Binding an exposed surface of a Uri superfamily endonuclease

How does a helix hold on to a surface where acidic and basic side chains, exposed backbone carbonyls and small hydrophobic patches lie side by side? Every polar group it covers gives up water and needs a partner in return. That is the problem posed by this site on a Uri superfamily endonuclease from Methanonatronarchaeia, whose sequence here may be a single domain.

Target: MDLSQKGIYTLIIKANETTQVVGAIGELQFDGVYLYIGSALGPGGLKRIKRHQEIAVGIRDVERWHIDYLLSKADLVGYAFSFTERDVECKIAGALDTNKSVQKFGCSDCKCESHLFKTKNLGEGVNKIKKAYTNNNLKPEIKLLDDEIENDKEN

Starting binder: MSRERRRRRELRKLERRMERLIRQFEEFMREQSSSESREERRLLRRSLRRARRFLRYLREQEESPGFDVKKMQRGFRKYERELEKLRREQRRRQ

A model of the two together, with the target as the first chain:
């Protein structure tokens, strides 16, 4: 699998009562499962997913983006991607937006309304990703990084 | 002998060291009193989850050409230091 190719990706993130300052004014609380849509059409391509993974596991420092701060405090439990040179980021984002929270979460030059969407659980999130990608003529490659002990060990 | 083959060997050594470090995290958690705050236990569980995910990430790199062994070694040392800080904090409280 060669992630140096261009594409579109979605991160699956689980947050447990995590707070983050977003923008100038707001503290936002994150609790539950979230989908983050990103594009990898620049140099390096889908290797951006590796950068997200490294932040999530604490071996790369957070620099400036809100998604990176969230990843530093939450769990990256999976991701999806497709190889494409099409700029379909906002089409995918629109298809994921079924229970979106009002938020300023996303890139500063984003044409979408948001890049981050809450979902009921991991299963629903995966189904939304499959549907959104397929509706845009993309076949998602989905990888779950689930650690089965994370939910049960807190008892 | 290829450079890639040497890097893979070094990565496997790092995986074994990380497996041992994770066991040390698990032992530390078992040694903690139930009287510790809920927040402290939550943070420790999160550290353990991240350490386990880092080990998974290391294993995935075996199948990827051109991985950065030095970055992975630095990552391991960050977790090593994290556990040592936790142990020092525990000793100071006693």
């Amino acid at each position: 699998m060669d992630l140096s190719q261009k594409g579109i990706y979605t991160l699956i993130i689980k947050a447990n009562e995590t707070t983050q300052v977003v923008g100038a004014i707001g503290e936002l609380q994150f609790d539950g499962v979230y989908l983050y849509i990103g594009s990898a059409l620049g140099p390096g391509g889908l290797k951006r997913i590796k950068r997200h993974q490294e932040i999530a596991v604490g071996i790369r420092d957070v620099e400036r983006w809100h998604i990176d701060y969230l990843l530093s405090k939450a769990d990256l439990v999976g991701y999806a991607f497709s190889f494409t040179e099409r700029d379909v980021e906002c089409k995918i984002a629109g298809a994921l937006d079924t229970n979106k929270s009002v938020q300023k979460f996303g890139c500063s030059d984003c044409k979408c309304e948001s890049h981050l969407f809450k979902t009921k659980n991991l299963g629903e999130g995966v189904n939304k990703i499959k549907k959104a990608y397929t509706n845009n003529n993309l076949k998602p490659e989905i990888k779950l990084l689930d650690d089965e002990i994370e939910n049960d060990k807190e008892n | 002998m290829s450079r890639e083959r040497r890097r893979r060997r070094e990565l496997r050594k790092l995986e074994r060291r990380m497996e041992r470090l994770i066991r040390q995290f698990e032992e530390f958690m078992r040694e903690q009193s139930s009287s510790e705050s809920r927040e402290e236990r939550r943070l420790l569980r999160r550290s353990l989850r991240r350490a386990r995910r880092f080990l998974r990430y290391l294993r995935e790199q075996e199948e990827s050409p051109g991985f950065d062994v030095k970055k992975m070694q630095r990552g391991f040392r960050k977790y090593e230091r994290e556990l040592e800080k936790l142990r020092r904090e525990q000793r100071r409280r006693q």

The binder is a 94-residue minibinder that meets the target with its second and third helices. Each variant is built on the best design so far, called the template, and compared with it. All structures and outcomes here are computed predictions, untested by experiment.

Q: Would R50K, R56L and K71R together be a gain or a loss for binding?

A: A predicted gain. Binder Arg50 hydrogen-bonds to the backbone of target Ala56, and lysine reaches the backbone of target Ala74 as well. Binder Arg71 keeps the salt bridge to target Glu54 and adds contact with target Ile59 and Arg60. Binder Leu56 gives up arginine's bond to the backbone of target Leu144 and only grazes target Leu145. The added contacts plausibly outweigh the losses, though no single change can be credited. This variant becomes the template.

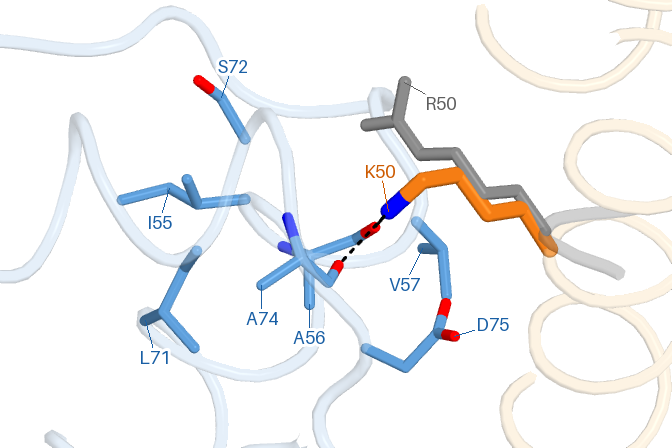
R50K near target Ala56 and Ala74, with the old side chain gray, the new one orange and target residues blue. In every panel, a dashed line is a polar contact in that particular model; only those that persist from model to model count as bonds in the text.

Q: If the template acquires L56G and K78Q, which way does binding move?

A: Probably nowhere; the prediction stays flat. The binder loses Leu56's light touch on target Leu145, and Gln78 merely brushes target Gly58 and Ile59, where lysine bonded to the Gly58 backbone. Binder Lys50 also trades its backbone bonds for contact with target Val57. These contacts appear dispensable here, but the template stays.

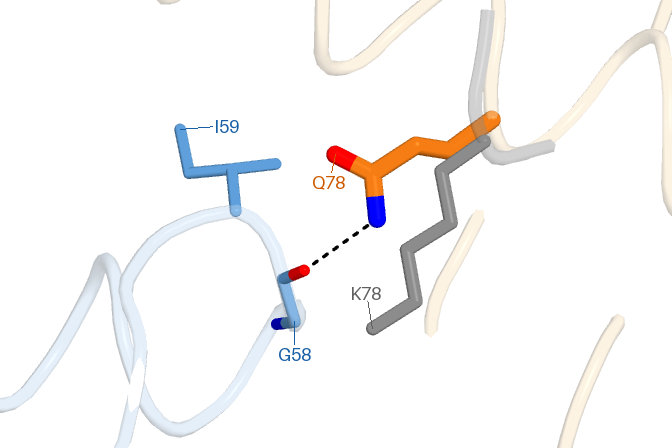
K78Q beside target Gly58 and Ile59.

Q: Should we expect E39K and S47N to leave binding intact, or change it?

A: Leave it intact, by prediction. Neither binder position holds a steady contact before or after, which probably explains why even a charge reversal passes unnoticed. Neither change is kept.

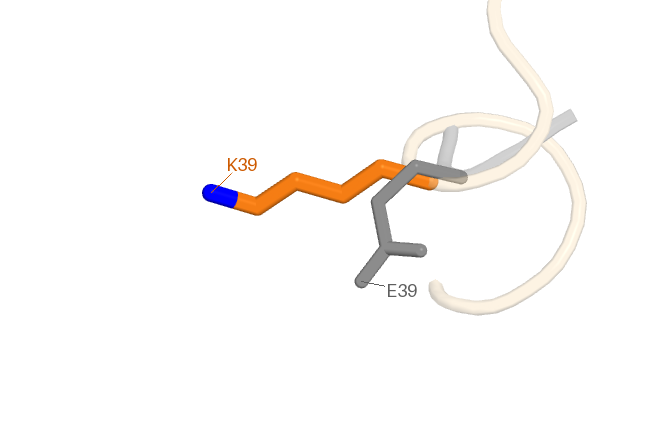
E39K, with no target residue near enough to be drawn.

Q: What do F54E, Y57F and E60Q do to binding?

A: Decline, and the predicted drop is large. In the template, binder Phe54 covers target Val57 and Ile59, binder Tyr57 hydrogen-bonds to target Glu54, and binder Glu60 pairs with target Lys143. The variant cannot be placed reliably, so its contacts are unknown. A carboxylate against hydrophobic side chains is a likely problem, compounded perhaps by the missing hydroxyl and salt bridge.

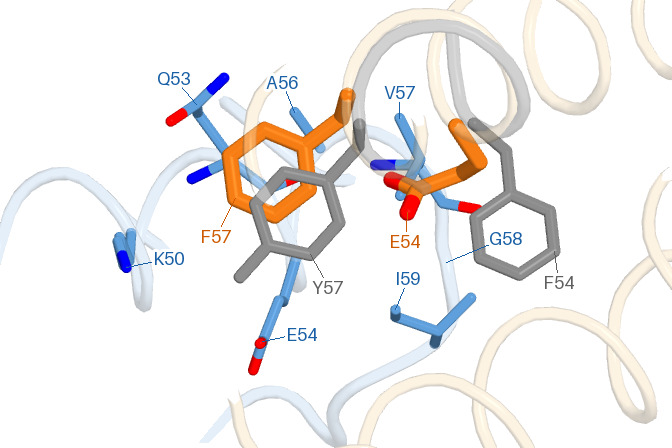
Y57F and F54E overlaid on the template's pose, near target Glu54, Val57 and Ile59.

Q: Are K50A, E60W and M72Y a gain or a loss?

A: A large predicted loss, with no dependable binding arrangement. Alanine cannot make binder Lys50's backbone bonds, tryptophan cannot form a salt bridge with target Lys143, and tyrosine replaces the flexible binder Met72 against target Ile59. Any of these could contribute.

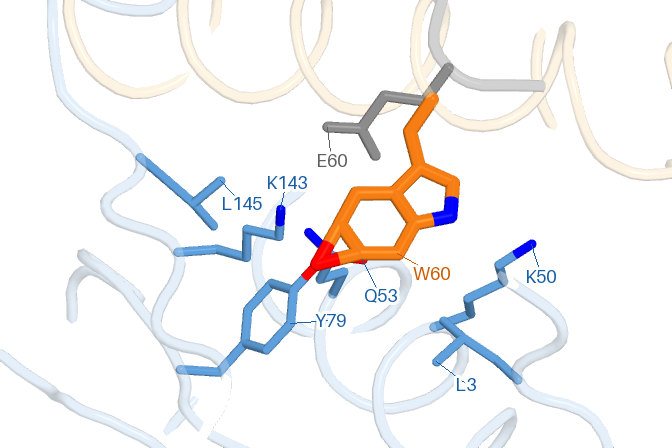
E60W near target Lys50, Gln53 and Lys143.

Q: Suppose the template takes on L56A and P65D. Where does binding go?

A: Most likely nowhere. Binder Ala56 loses touch with target Leu145, while Asp65, in the binder's loop, only skims target Lys50. With both glycine and alanine tolerated, binder position 56 seems to contribute little. The template stands.

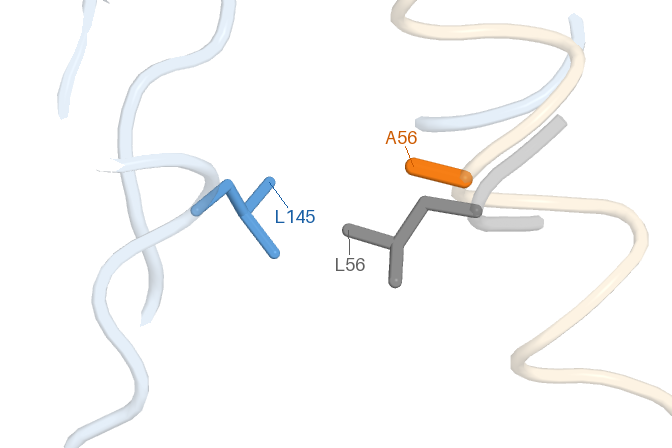
L56A beside target Leu145.

Q: Do R53I and K78L preserve binding, or alter it?

A: They alter it, much for the worse in the prediction. Binder Arg53 forms a salt bridge with target Asp75; isoleucine lies against target Val57 and Leu145 instead. Binder Leu78 cannot bond to the backbone of target Gly58, and binder Arg71 loses its bridge to target Glu54. Since the Gly58 bond was shed harmlessly with glutamine, the lost charge pairs are the likelier explanation.

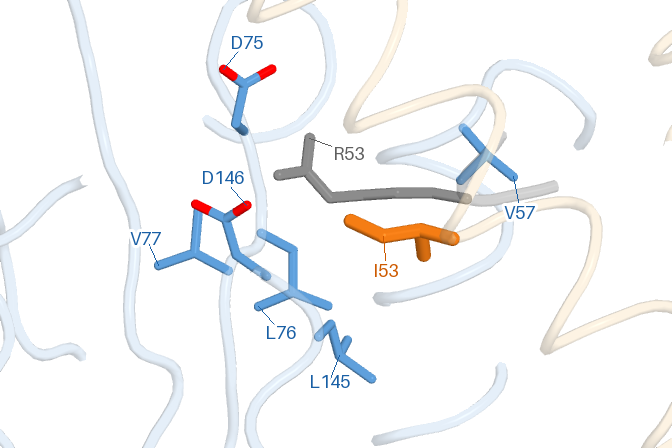
R53I among target Val57, Asp75 and Leu145.

Q: What verdict describes binding with Q61E, R71Q and G75W?

A: Decline, predicted to be steep, and the binder's position becomes uncertain. Binder Gln61 only brushes target Lys50 in the template, so the other changes look more suspect. Glutamine at binder position 71 removes the charge facing target Glu54, and tryptophan may not fit where binder Gly75 sits near target Ile59.

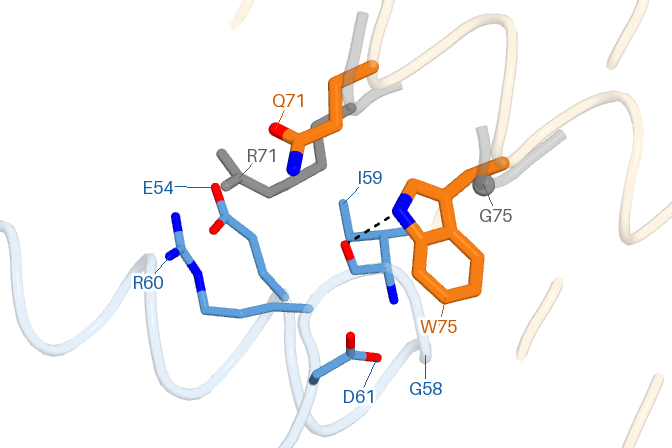
R71Q and G75W near target Glu54, Ile59 and Arg60.

Q: Would R45Y with F54E count as a gain or a loss?

A: A heavy predicted loss, without a trustworthy pose. Binder Arg45 lies against target Lys153, so removing its positive charge might be expected to relieve repulsion. But F54E again offers an acid to target Val57 and Ile59. Its presence in both collapsed variants points to that mismatch, although it is never tried alone.

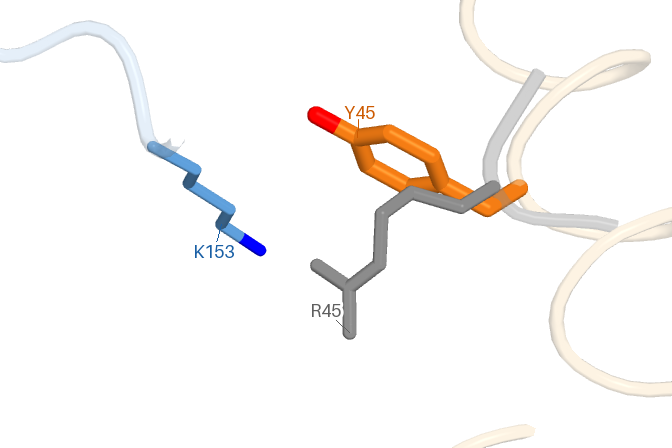
R45Y overlaid on the template's pose, beside target Lys153.

Q: With R53Y, F54Y and G75A added, which direction does binding take?

A: Sharply downward, most likely. Binder Tyr53 spreads over target Asp75, Val77, Leu145, Asp146 and Ile149, but the salt bridge to Asp75 is gone. Binder Tyr54 keeps phenylalanine's contacts, binder Ala75 rests on target Ile59, and binder Arg71 lets go of target Glu54. Extra packing apparently does not pay for covering acids without pairing them.

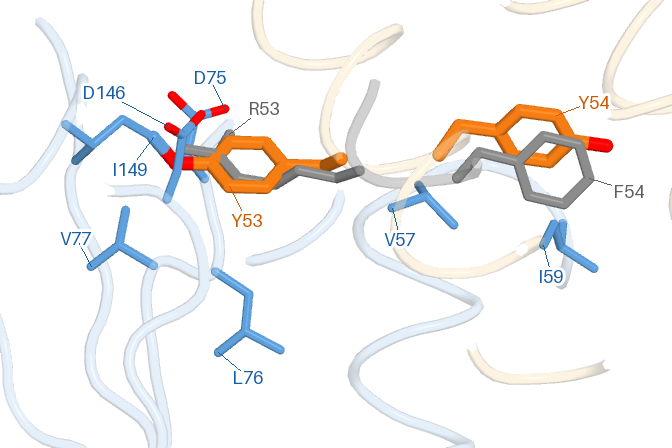
R53Y and F54Y with target Val57, Ile59, Asp75 and Asp146.

Q: Should R49L and M72K leave binding as it is, or change it?

A: Change it, with a large predicted fall. Binder position 49 swaps its salt bridge with target Asp75 for leucine's contact with target Glu150. Binder position 72 leaves target Ile59 to pair with target Glu54, and binder Lys50 loses its backbone bonds. The new charge pairing evidently does not compensate, perhaps because Asp75 loses a polar partner.

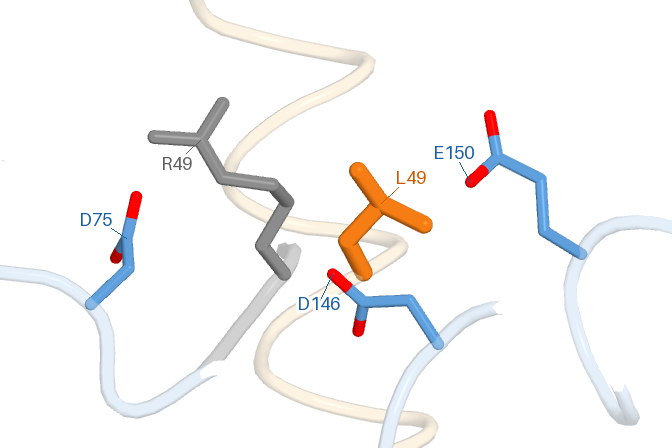
R49L near target Asp75, Asp146 and Glu150.

Q: How does binding respond to K50S, Q61I and Y79E?

A: Decline, a large one by prediction, leaving no reliable placement. Serine is probably too short for binder Lys50's backbone bonds, and isoleucine removes binder Gln61's polar tip near target Lys50. Binder Tyr79 bonds to the backbone of target Val57, and glutamate cannot ordinarily donate a hydrogen bond to a carbonyl.

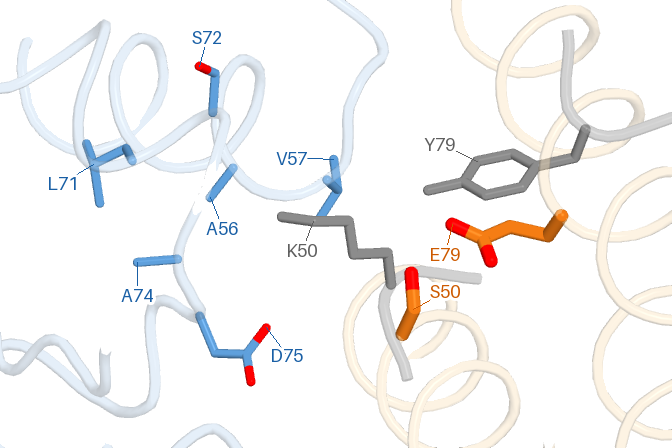
K50S and Y79E near target Ala56, Val57 and Ala74.

Q: Is the pair R45N and Y57K a gain or a loss?

A: A large loss in the model, which cannot settle on a pose. Binder Arg45 has only its like-charge contact with target Lys153 to lose. Binder Tyr57, however, lies across target Gln53, Glu54 and Ile59 and hydrogen-bonds to Glu54. Lysine could in principle pair with that acid, but probably cannot replace the ring's broad surface.

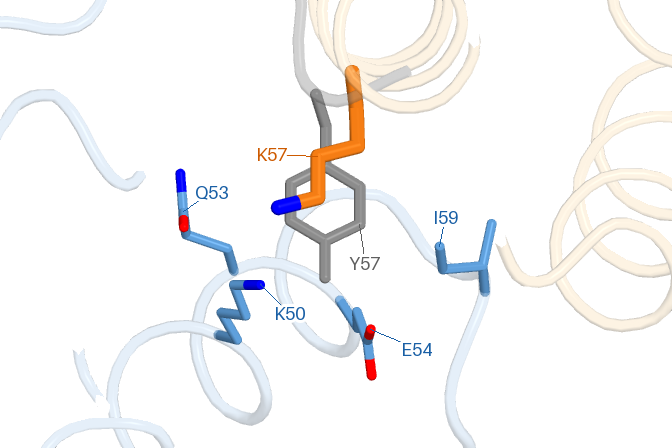
Y57K near target Gln53, Glu54 and Ile59.

Q: If the template acquires R53H and G66D, which way does binding move?

A: Upward, most likely. Binder His53 gives up arginine's bridge to target Asp75 but hydrogen-bonds to target Asp146, a polar link that isoleucine and tyrosine did not make. In the binder's loop, Gly66 has no steady contact, whereas Asp66 forms salt bridges with target Lys47 and Lys50 and a backbone hydrogen bond to the latter. Either change could drive the gain, and both enter the template.

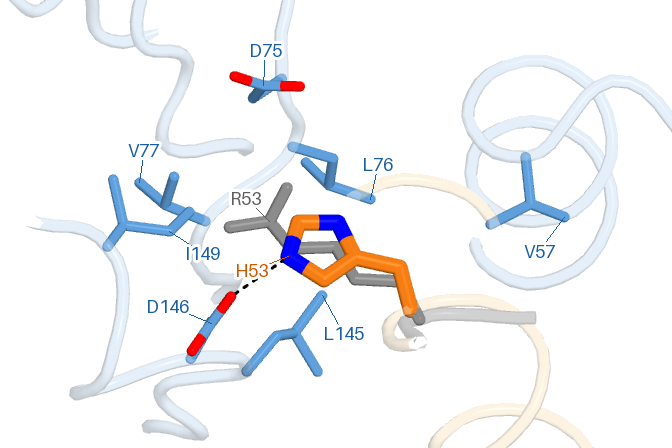
R53H among target Asp75, Leu145 and Asp146.

Q: Should we expect E60W and K78L to leave binding intact, or change it?

A: Change it, greatly for the worse as predicted. Binder Glu60 now pairs with target Lys143 and hydrogen-bonds to target Gln53 and Tyr79. Tryptophan replaces all this with packing against target Leu3, Lys50 and Gln53. Binder Leu78 only grazes target Gly58, and binder Ser64 loses its bond to target Lys50. The broken polar network is the likely cost, though K78L also appeared in an earlier loss.

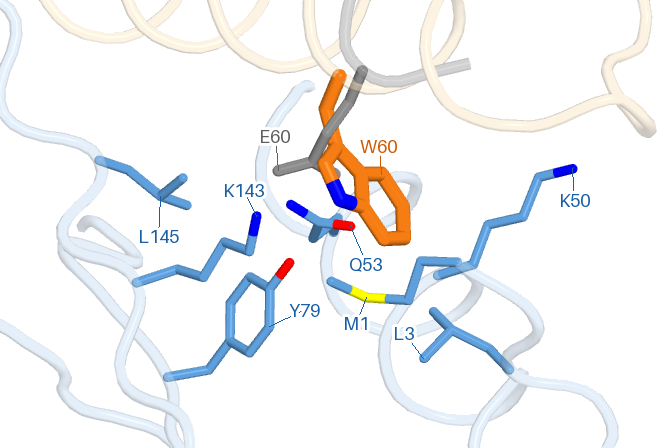
E60W near target Leu3, Gln53, Tyr79 and Lys143.

Q: What verdict sums up binding with F54W and Y57W?

A: Decline, predicted to be severe, with no credible pose. Binder Phe54 and Tyr57 both rest on target Ile59. Larger rings may crowd that shared patch, and tryptophan lacks the hydroxyl that bonds to target Glu54. Being aromatic does not seem to be enough.

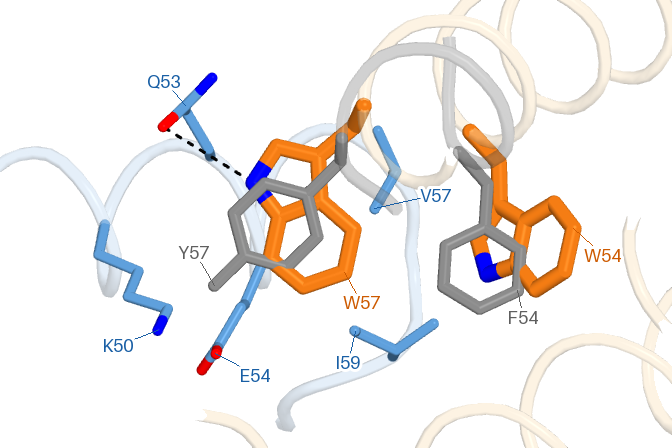
Y57W and F54W near target Glu54, Val57 and Ile59.

Q: Would R46L and R49N be a gain or a loss for binding?

A: A predicted gain. Binder Arg46 bonds to the backbone of target Lys73; leucine instead settles against target Ala74 and Asp75. Binder Asn49 replaces arginine's salt bridge to Asp75 with a hydrogen bond, keeping the polar link that leucine dropped at position 49. Binder Arg38 now pairs with target Glu17 and binder Arg42 engages target Asn16, while a few polar contacts elsewhere lapse. Shorter side chains may let the helix seat better. Both changes are kept.

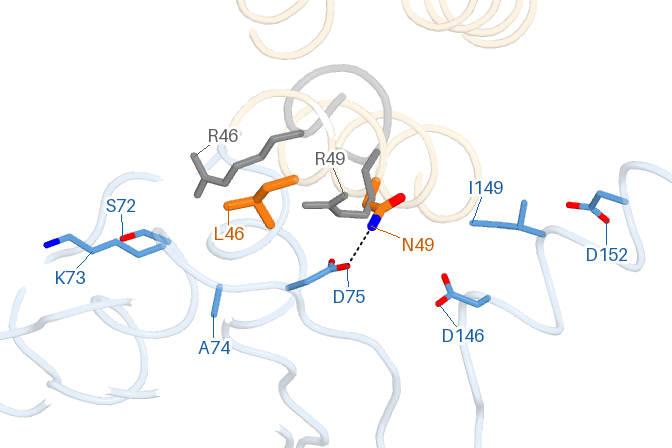
R46L and R49N near target Lys73, Ala74 and Asp75.

That variant is the best overall, predicted to bind far better than the start and with a confidently modelled interface. It carries R46L, R49N, R50K, R53H, R56L, G66D and K71R.

Final binder: MSRERRRRRELRKLERRMERLIRQFEEFMREQSSSESREERRLLRLSLNKARHFLLYLREQEESPDFDVKRMQRGFRKYERELEKLRREQRRRQ

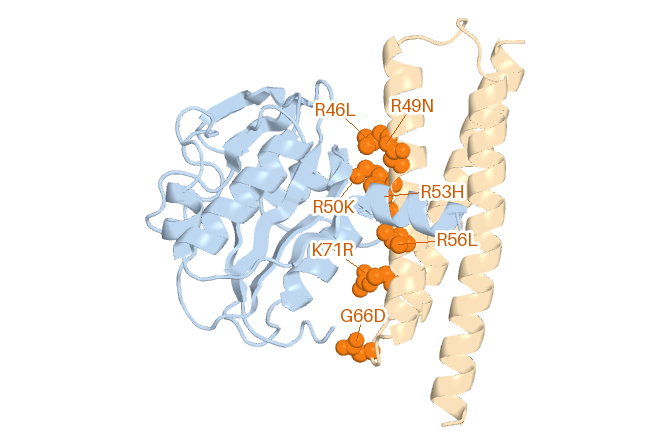
The final complex, with the target pale blue, the binder pale orange and side chains that differ from the start as orange spheres.

What, then, does this target want? Because the changes come in groups, the lessons are inferences. The predictions favor a hydrophobic centre of modest size: binder Phe54 over target Val57 and Ile59, and binder Tyr57 beside it, offering its hydroxyl to target Glu54. Around target Asp75 and Asp146 they favor compact hydrogen-bonding side chains, binder Asn49 and His53, with binder Leu46 alongside. Binder Lys50 and Tyr79 supply donors to the exposed target backbone. At the rim the predictions favor opposite charges, with binder Glu60 facing target Lys143, binder Asp66 facing target Lys47, binder Arg71 facing target Glu54 and binder Arg38 facing target Glu17.

Binder positions 39, 47, 56 and 65 appear tolerant. The predictions argue against an acid at binder position 54, replacing Tyr57, shortening Lys50, crowding target Ile59 with bulky rings, and trading the polar links at binder positions 49, 53 and 60 for packing alone.